# A nanobody against the PRC barrel domain of RimM

One leucine on a β-strand of the target stood out at this site, offering the starting nanobody both a hydrophobic side chain to pack against and a backbone open to hydrogen bonding. The target was the PRC barrel domain of ribosome maturation factor RimM from Lacticaseibacillus paracasei. Binding was never measured; all structures and outcomes here were computed predictions.

Target sequence: EGSYYYKDIIGLTVIDEQGQTLGKVNEILSPGPNDVWVIPRSGKSDILLPFLKSVVQSIDLDQKVAHVIVPEGL

Starting nanobody sequence: QLQLQESGPGLVKPSETLSLTCTVSGGPVISITSLSGWIRQPPGKGLEWIGDILYVDTTFYNPSLENRVTISVDTSKNQFSLKLSSVTAADTAVYYCARRRYVGRGRLGIDVRGQGTLVTVSS

Computed backbone of the complex, before any changes:
Amino acid sequence: EGSYYYKDIIGLTVIDEQGQTLGKVNEILSPGPNDVWVIPRSGKSDILLPFLKSVVQSIDLDQKVAHVIVPEGL
Amino acid sequence: QLQLQESGPGLVKPSETLSLTCTVSGGPVISITSLSGWIRQPPGKGLEWIGDILYVDTTFYNPSLENRVTISVDTSKNQFSLKLSSVTAADTAVYYCARRRYVGRGRLGIDVRGQGTLVTVSS
């Protein structure tokens, strides 16, 4: 439970707490205990989101959508 | 704009812990697009990546150092830090803190780097 294959995560559309689409997951970094999702943006730096319960609120594999809360720090 | 400055002791005895702090000004230490990291350059040698931290808890460490290195963030002081335990003379280097971003194919590039601080490990 809570486990996903990389192929299931790549391509998910990521939607923030305001309903805004951040982009699609293009790559997953696995540097330590938590995976990091890489979400490219047109004309902007890639968003990096850690795969934590406080960040990733839901994943719908049928709709290919993940709902996230963007971590505080801006 | 964004500026990074290293601080900490310039001399550390063998077997002790090297401890450095990077103070971030002109912007927040935490960013959704970048990491806070450490690199070093031993005398007469190339740059060696030590590690990065994303937000307050997601760390990326050089496998050759991972059992001795800890990187942490203090958001209240807008700082991040490096601790490298059990040092030897081989850890003598100029240490740089850096703001880093993903540049593709599993690689992180440097956006902003501090001026560096020499740490000498000597008995």

That leucine was target Leu48, and its backbone paired with the backbone of binder Ile32. Nanobody residues were numbered sequentially, without an antibody scheme. Each design was made from the best one so far, called the parent.

## Contacts along the target's strands

The first design combined Y55F, Y102H and I110V. Binder Tyr55, in CDR2, had hydrogen-bonded to the target's Leu48 backbone and rested on Pro50 and Pro71. In CDR3, Tyr102 had hydrogen-bonded to target Glu27 and lain against Glu27, Leu29 and Val38, while binder Ile110 had no steady partner. The prediction flagged the set as making little difference to affinity, and the parent stayed. Phe55 kept the target prolines and added Leu49, while binder His102 hydrogen-bonded to target Glu27 and Asp46. Both rings may have preserved enough of the original packing.

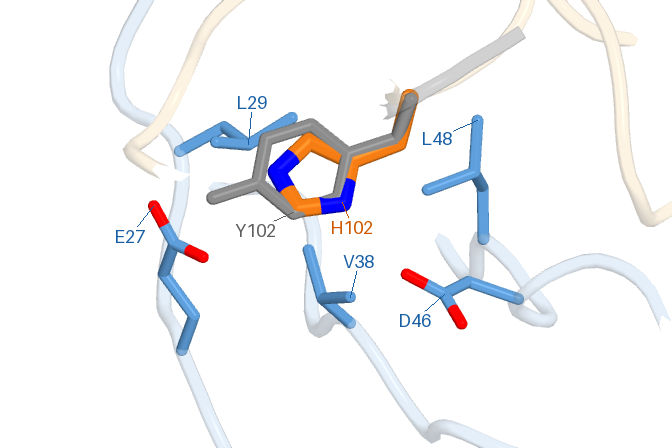
Y102H near target Glu27, Leu29, Val38 and Asp46, with the old side chain gray, the new one orange and target residues blue. Here and below, any dashes link polar atoms that lie close in one sampled model; the text goes by what most predictions agree on, which may be fewer bonds.

Y55F alone removed the hydroxyl that had reached the backbone of target Leu48. Should it be adopted, the model suggested, the target would be held about equally tightly, so the parent was unchanged. Phe55 still lay on target Pro50 and Pro71. The hydrogen bond apparently added little, perhaps only repaying the cost of taking the hydroxyl out of water.

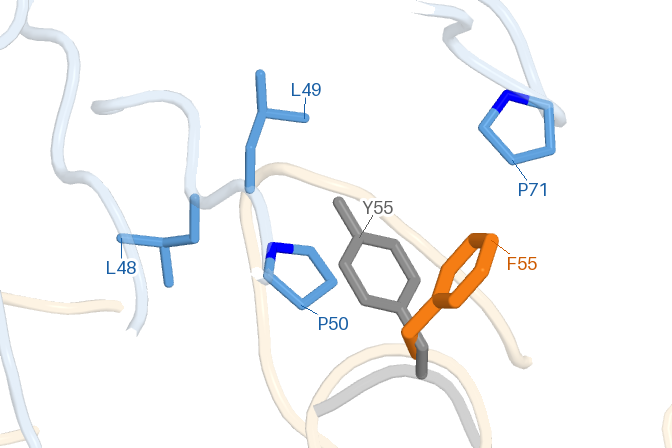
Y55F beside target Leu48, Leu49, Pro50 and Pro71.

L54F enlarged a CDR2 leucine that had sat against target Val36 and Leu48. Owing to this mutation, the predicted complex weakened, and the design was dropped. The binder could not be placed reliably, so the new contacts were unknown. A rigid ring may have fitted this patch less well than leucine.

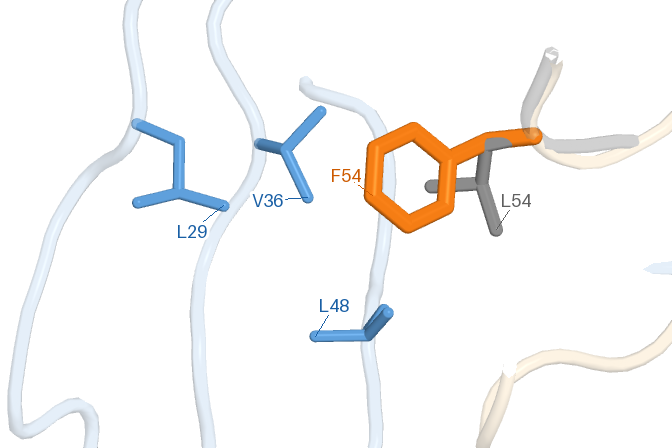
L54F laid onto the parent's pose, with target Leu29, Val36 and Leu48.

I30V, L54I and Y102W changed all three CDRs. Binder Ile30 had touched target Gly73, binder Leu54 the target's Val36 and Leu48, and binder Tyr102 its Glu27, Leu29 and Val38. Together the mutations were expected to lower affinity and were not kept. No dependable pose emerged. Altered branching at position 54 or extra bulk at 102 could have disturbed the fit, but neither was isolated.

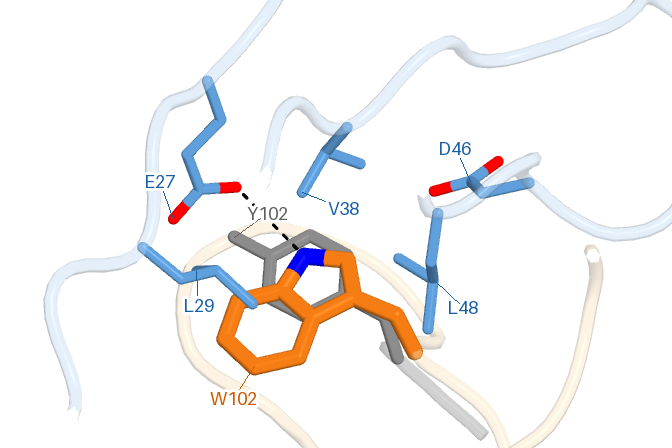
Y102W among target Glu27, Leu29, Val38, Asp46 and Leu48.

I30D put a charge where the binder had touched target Gly73, and L54A cut back the side chain covering target Val36 and Leu48. The modelled interaction lost strength against the parent, which was retained. The binding geometry was uncertain. Lost hydrophobic packing and the cost of burying aspartate were both plausible causes.

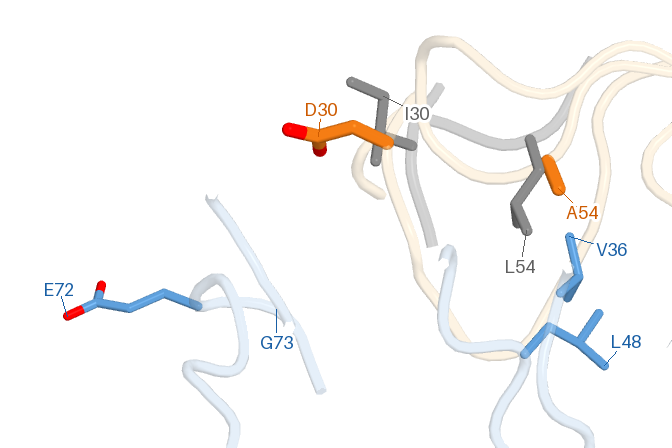
L54A and I30D with target Val36, Leu48, Glu72 and Gly73.

L108F replaced a CDR3 leucine that had made no consistent contact. With it, the binder was predicted to hold the target more firmly, and this design became the parent. Phe108 reached target Leu29, suggesting that the larger ring covered nonpolar surface the leucine had missed. The gain came even though binder Tyr55 lost its hydrogen bond to target Leu48.

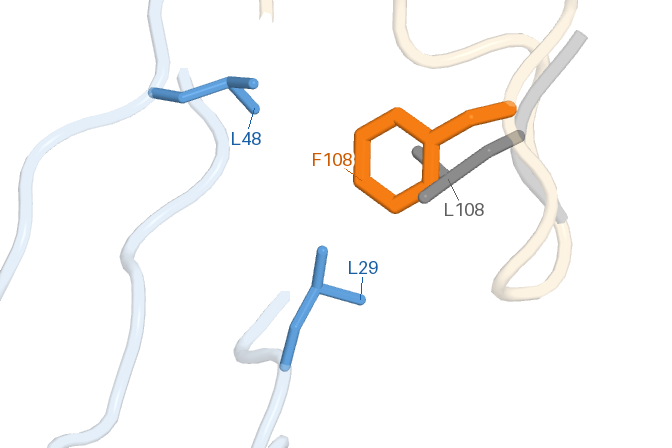
L108F beside target Leu29 and Leu48.

F60Y added a hydroxyl to a CDR2 ring lying on target Leu29, Pro31 and Val36, while Y102E replaced the tyrosine at target Glu27, Leu29 and Val38. The pair was flagged for a large predicted loss of affinity and set aside. No trustworthy pose was found. Glutamate may have sacrificed ring packing while repelling target Glu27, although F60Y could have contributed.

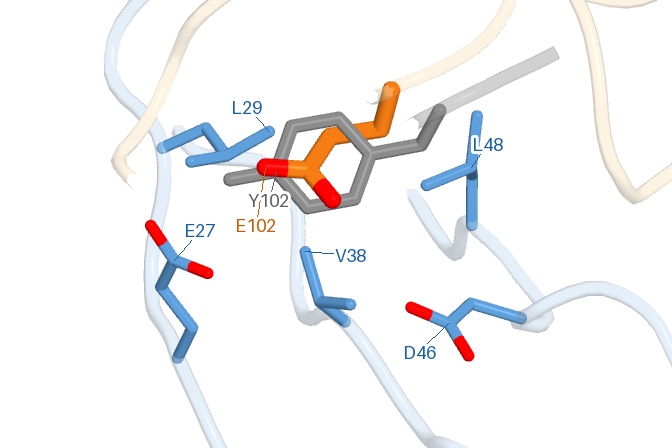
Y102E near target Glu27, Leu29, Val38 and Asp46.

## CDR2 and the target's proline-bearing loops

I32M, T58Y and T59I came together. Besides its backbone pairing, Ile32 in CDR1 had contacted target Ile47, Val70 and Pro71. In CDR2, Thr58 had met target Pro50, and Thr59 had grazed target Pro31. Should all three be adopted, the prediction ran, the target would be held more tightly, and they were carried forward.

Met32 preserved the isoleucine's contacts and added target Leu74, while binder Ile59 had no steady partner. Binder Tyr58 hydrogen-bonded to the backbone of target Gly32 and Asn34 and spread over those residues, Pro33, Val36 and Pro50. A broad ring with a polar tip seemed well suited to this loop, though this design alone could not assign the credit.

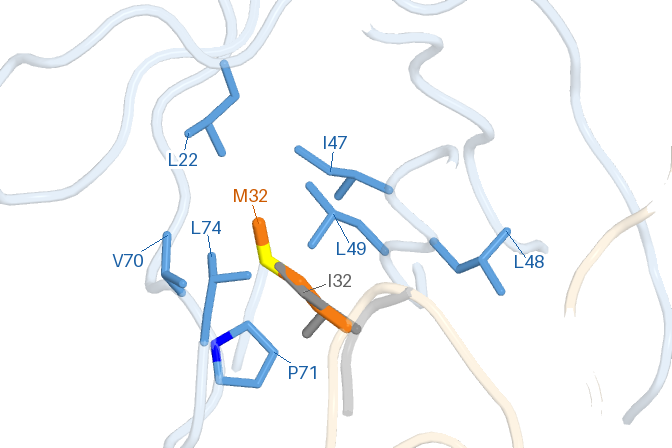
I32M among target Ile47, Leu48, Val70, Pro71 and Leu74.

Y55F returned alongside R107K. Binder Tyr55 by now touched only target Pro71, and Arg107 in CDR3 had no regular contact. Owing to the pair, the computed complex strengthened, giving a new parent. Phe55 moved onto target Val55, binder Met32 exchanged target Ile47 for Pro50 and Val55, and binder Tyr102 gained target Leu48. Binder Lys107 remained unengaged. Removing a hydroxyl that no longer bonded to the target may have let this nonpolar cluster repack, but Y55F had been neutral earlier and R107K was never tested alone.

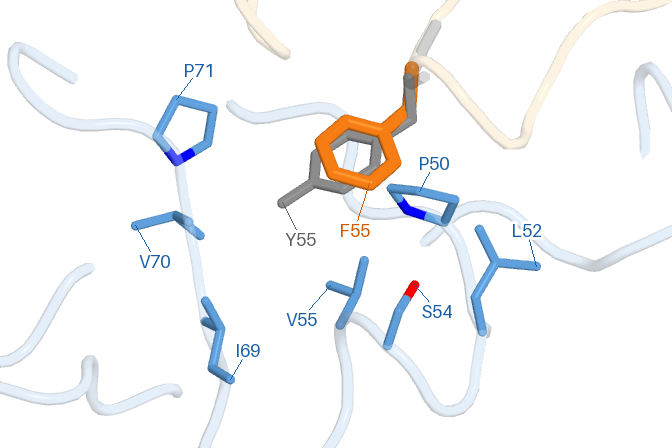
Y55F near target Pro50, Leu52, Val55 and Pro71.

The next design carried L54F, Y58S and G106K. Binder Leu54 had covered target Val36, Leu48 and Pro50, binder Tyr58 had lined the target's Gly32 to Asn34 loop, and Gly106 in CDR3 had brushed target Glu27 and Leu29. These mutations were expected to lower affinity sharply and were discarded. Ser58 retained only a hydrogen bond to target Asn34, Phe54 met target Pro31, Val36 and Leu48, and Lys106 stayed marginal. Losing the tyrosine's packing probably hurt, and L54F had already been unfavorable alone.

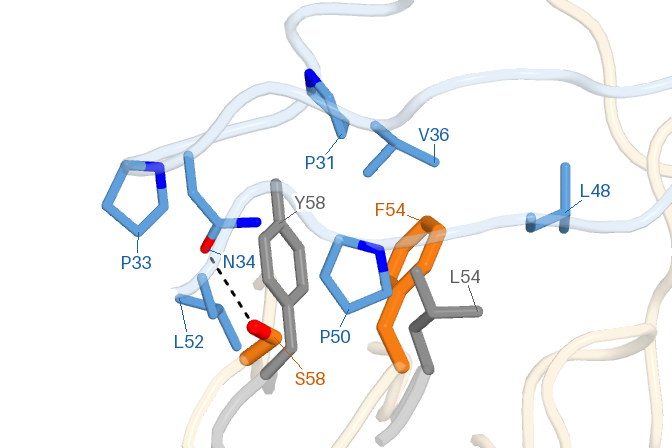
Y58S and L54F with target Pro31, Asn34, Val36, Leu48 and Pro50.

F55M, F60Y and Y102F altered three binder rings. Phe55 had touched target Val55, Phe60 target Pro31 and Gly32, and Tyr102 target Glu27, Leu29, Val38 and Leu48. The predicted interaction kept roughly the strength of the parent, which remained in place. Met55 stretched across target Pro50, Leu52, Val55, Pro71 and Glu72, and Tyr60 kept the old ring's partners. Phe102 lost the hydrogen bond to target Glu27 and the contact with Leu48 but otherwise packed as before. Unless the effects cancelled, the ring at 102 mattered more than its hydroxyl, and Y102E was the likelier cause of the earlier loss with F60Y.

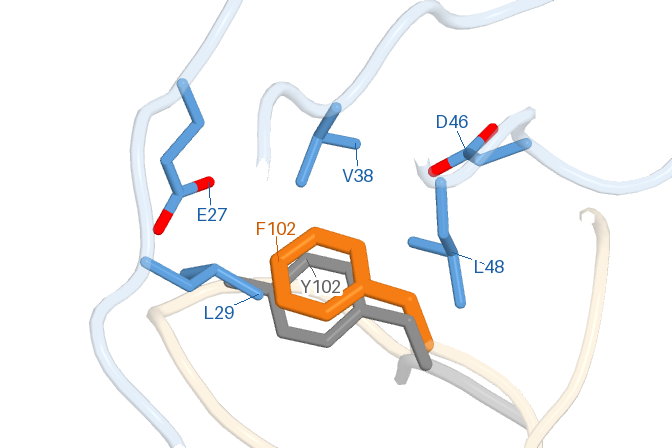
Y102F against target Glu27, Leu29, Val38 and Leu48.

## CDR1 and the margins of the interface

S36W put a bulky indole at a CDR1 position with no steady target contact. With this mutation, the modelled binder held the target less firmly, and serine was kept. Trp36 found no partner either, but binder Met32 shifted from target Pro50 and Val55 to Ile47 and Leu74. The added bulk may have acted indirectly by reshaping the loop.

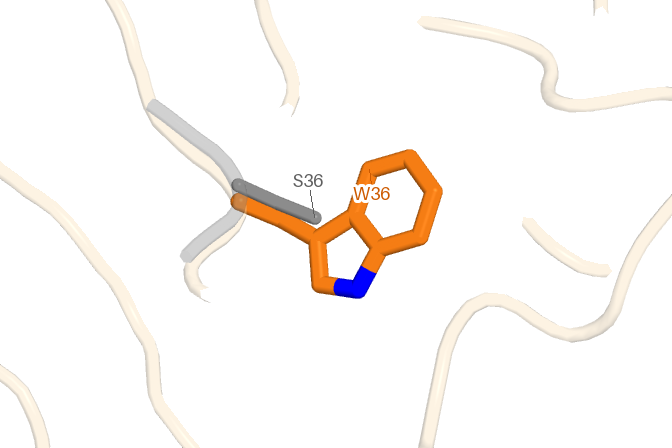
S36W in the binder, with no target residue close enough to draw.

V56A trimmed a CDR2 valine that had made no lasting contact with the target. It was flagged for a predicted loss of affinity and left behind. Ala56 was equally unengaged, while binder Met32 again left target Pro50 and Val55, and binder Phe55 picked up target Pro50. Direct contacts did not explain the result; valine may have supported the shape of CDR2.

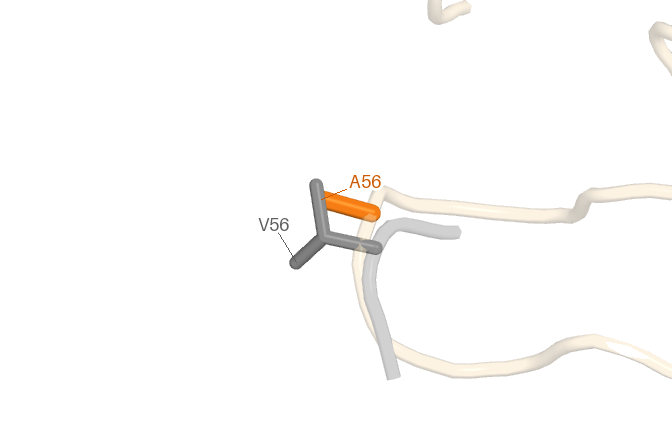
V56A in the binder, with no target residue near enough to show.

S31Y and T33Y introduced two rings into CDR1, where Ser31 had skimmed target Leu74 and Thr33 had rested on target Ser45. Should they be adopted, the target was predicted to be held far more weakly, so neither was kept. Tyr31 made no stable contact, and Tyr33 lay against target Arg41 and Ile47. Between them, binder Met32 lost target Pro50, Val55 and Pro71, suggesting that its larger neighbors had displaced it.

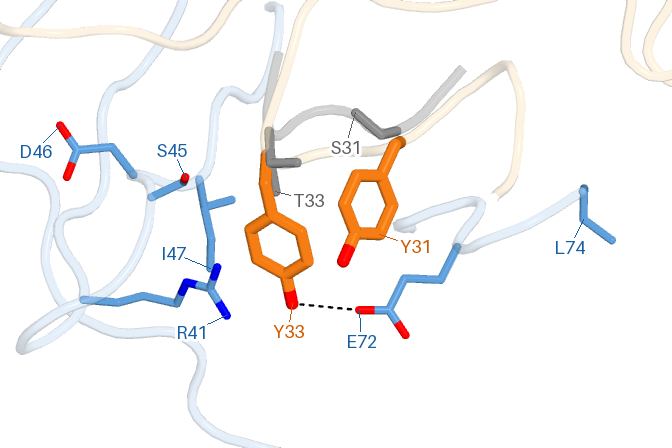
T33Y and S31Y near target Arg41, Ser45, Ile47 and Leu74.

M32S, F55Y and V56A were tried together. The binder's Met32 side chain had contacted target Pro50, Val55 and Pro71, its Phe55 had shared target Val55, and its Val56 had no steady partner. Owing to these mutations, the complex weakened in the prediction, and the parent stood. Ser32 kept the backbone pairing with target Leu48 and hydrogen-bonded to the Gly73 backbone, while binder Tyr55 lay on target Pro50 and Pro71. The lost methionine packing may have mattered, but V56A alone had also produced a loss.

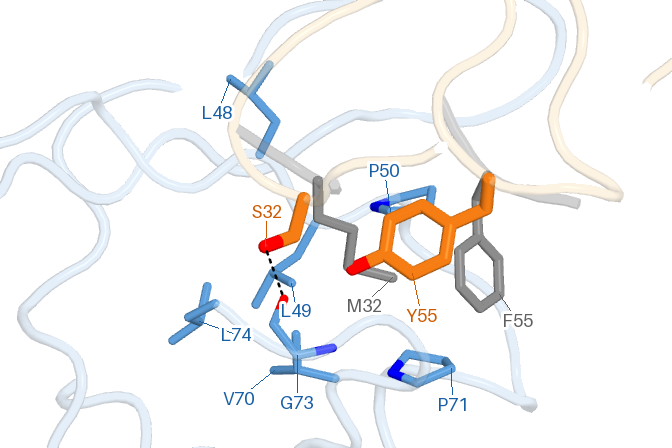
M32S and F55Y with target Leu48, Pro50, Pro71 and Gly73.

## The flanks of the hydrophobic center

I59A shortened a CDR2 side chain that had no consistent target partner. This mutation was expected to lower affinity, and isoleucine was retained. Ala59 only grazed target Pro33, while binder Tyr58 lost its packing against target Gly32 and binder Met32 lost target Pro50 and Val55. A β-branched residue at 59 may have helped position the neighboring tyrosine.

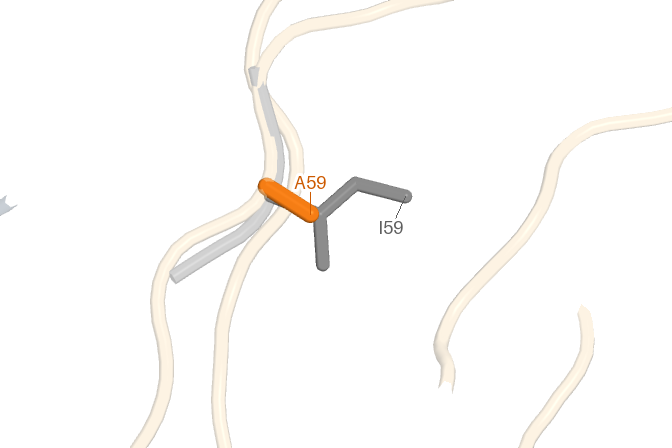
I59A in the binder, with no target residue within drawing distance.

Y58T restored the original threonine where tyrosine had hydrogen-bonded to the target's Gly32 and Asn34 backbone and extended over Pro33, Val36, Pro50 and Leu52. The computed interaction lost a great deal of strength against the parent, so tyrosine stayed. Thr58 reached only target Pro50. This single reversion isolated the importance of Tyr58, probably because threonine was too short to engage the loop, although it did not separate packing from hydrogen bonding.

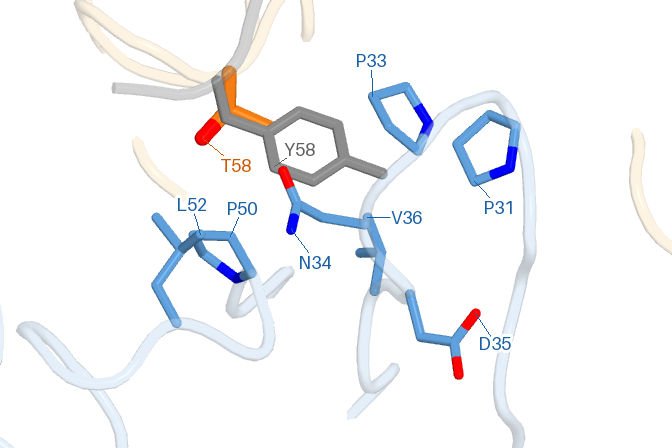
Y58T beside target Pro33, Asn34, Val36, Pro50 and Leu52.

T33Q lengthened the CDR1 residue that had leaned on target Ser45. With it, the binder was predicted to hold the target much less firmly, and the mutation was rejected. Gln33 hydrogen-bonded to target Arg41 and the Gly73 backbone and packed against Arg41 and Leu74. These added contacts did not explain the loss. Since tyrosine here had also accompanied a large drop, compact threonine may have better suited the backbone next to binder Met32.

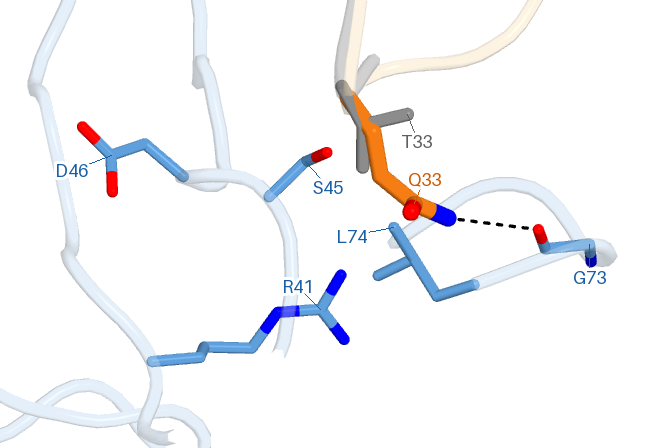
T33Q among target Arg41, Ser45, Gly73 and Leu74.

L35Y, Y58N and F108K spanned the three CDRs. Binder Leu35 had lightly touched target Leu48, binder Tyr58 had lined the loop around target Pro33, and binder Phe108 had covered target Leu29 and Leu48. The combination was flagged for a large predicted affinity loss and was not adopted. No reliable pose was obtained. Replacing two useful rings with polar or charged side chains was a likely cause, and the effect of L35Y remained unknown.

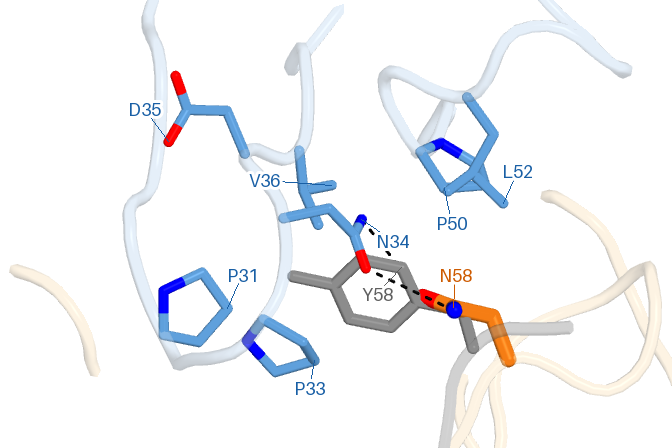
Y58N near target Pro33, Asn34, Val36 and Pro50.

## The whole interface

The best design carried I32M, Y55F, T58Y, T59I, R107K and L108F. It was predicted to bind far better than the starting nanobody, with moderate confidence in the modelled interface.

Final sequence: QLQLQESGPGLVKPSETLSLTCTVSGGPVISMTSLSGWIRQPPGKGLEWIGDILFVDYIFYNPSLENRVTISVDTSKNQFSLKLSSVTAADTAVYYCARRRYVGRGKFGIDVRGQGTLVTVSS

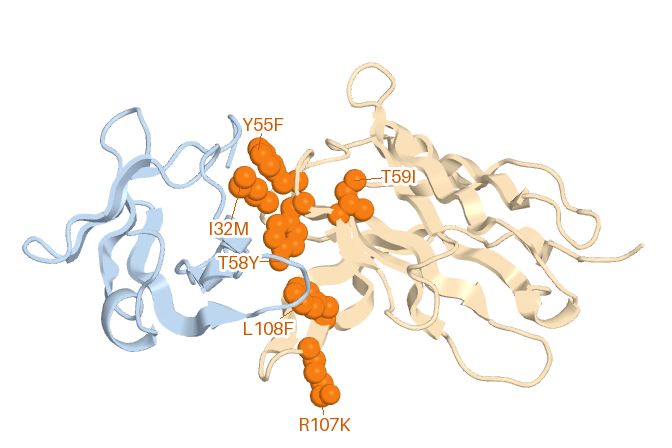
The final complex, with the target pale blue, the binder pale orange and side chains that differ from the start as orange spheres.

The predictions favored a binder that paired its backbone with target Leu48 and surrounded that residue with hydrophobic side chains. Methionine at binder position 32 supplied the pairing and nearby packing, leucine at 54 covered target Val36 and Leu48, and phenylalanine at 108 reached target Leu29. The clearest preference was for tyrosine at 58, with a ring and hydrogen bonding to match the target's Gly32 to Asn34 loop. Position 102 appeared to want a modest aromatic ring over target Leu29 and Val38. Position 60 seemed to accept phenylalanine or tyrosine, and 55 either of those or methionine.

The predictions also favored keeping Thr33 compact, Ser36 small, and Val56 and Ile59 branched, although the last three binder residues made no steady target contact. They argued against replacing binder Leu54, shortening Tyr58, crowding CDR1 or, less certainly, placing an acid opposite target Glu27.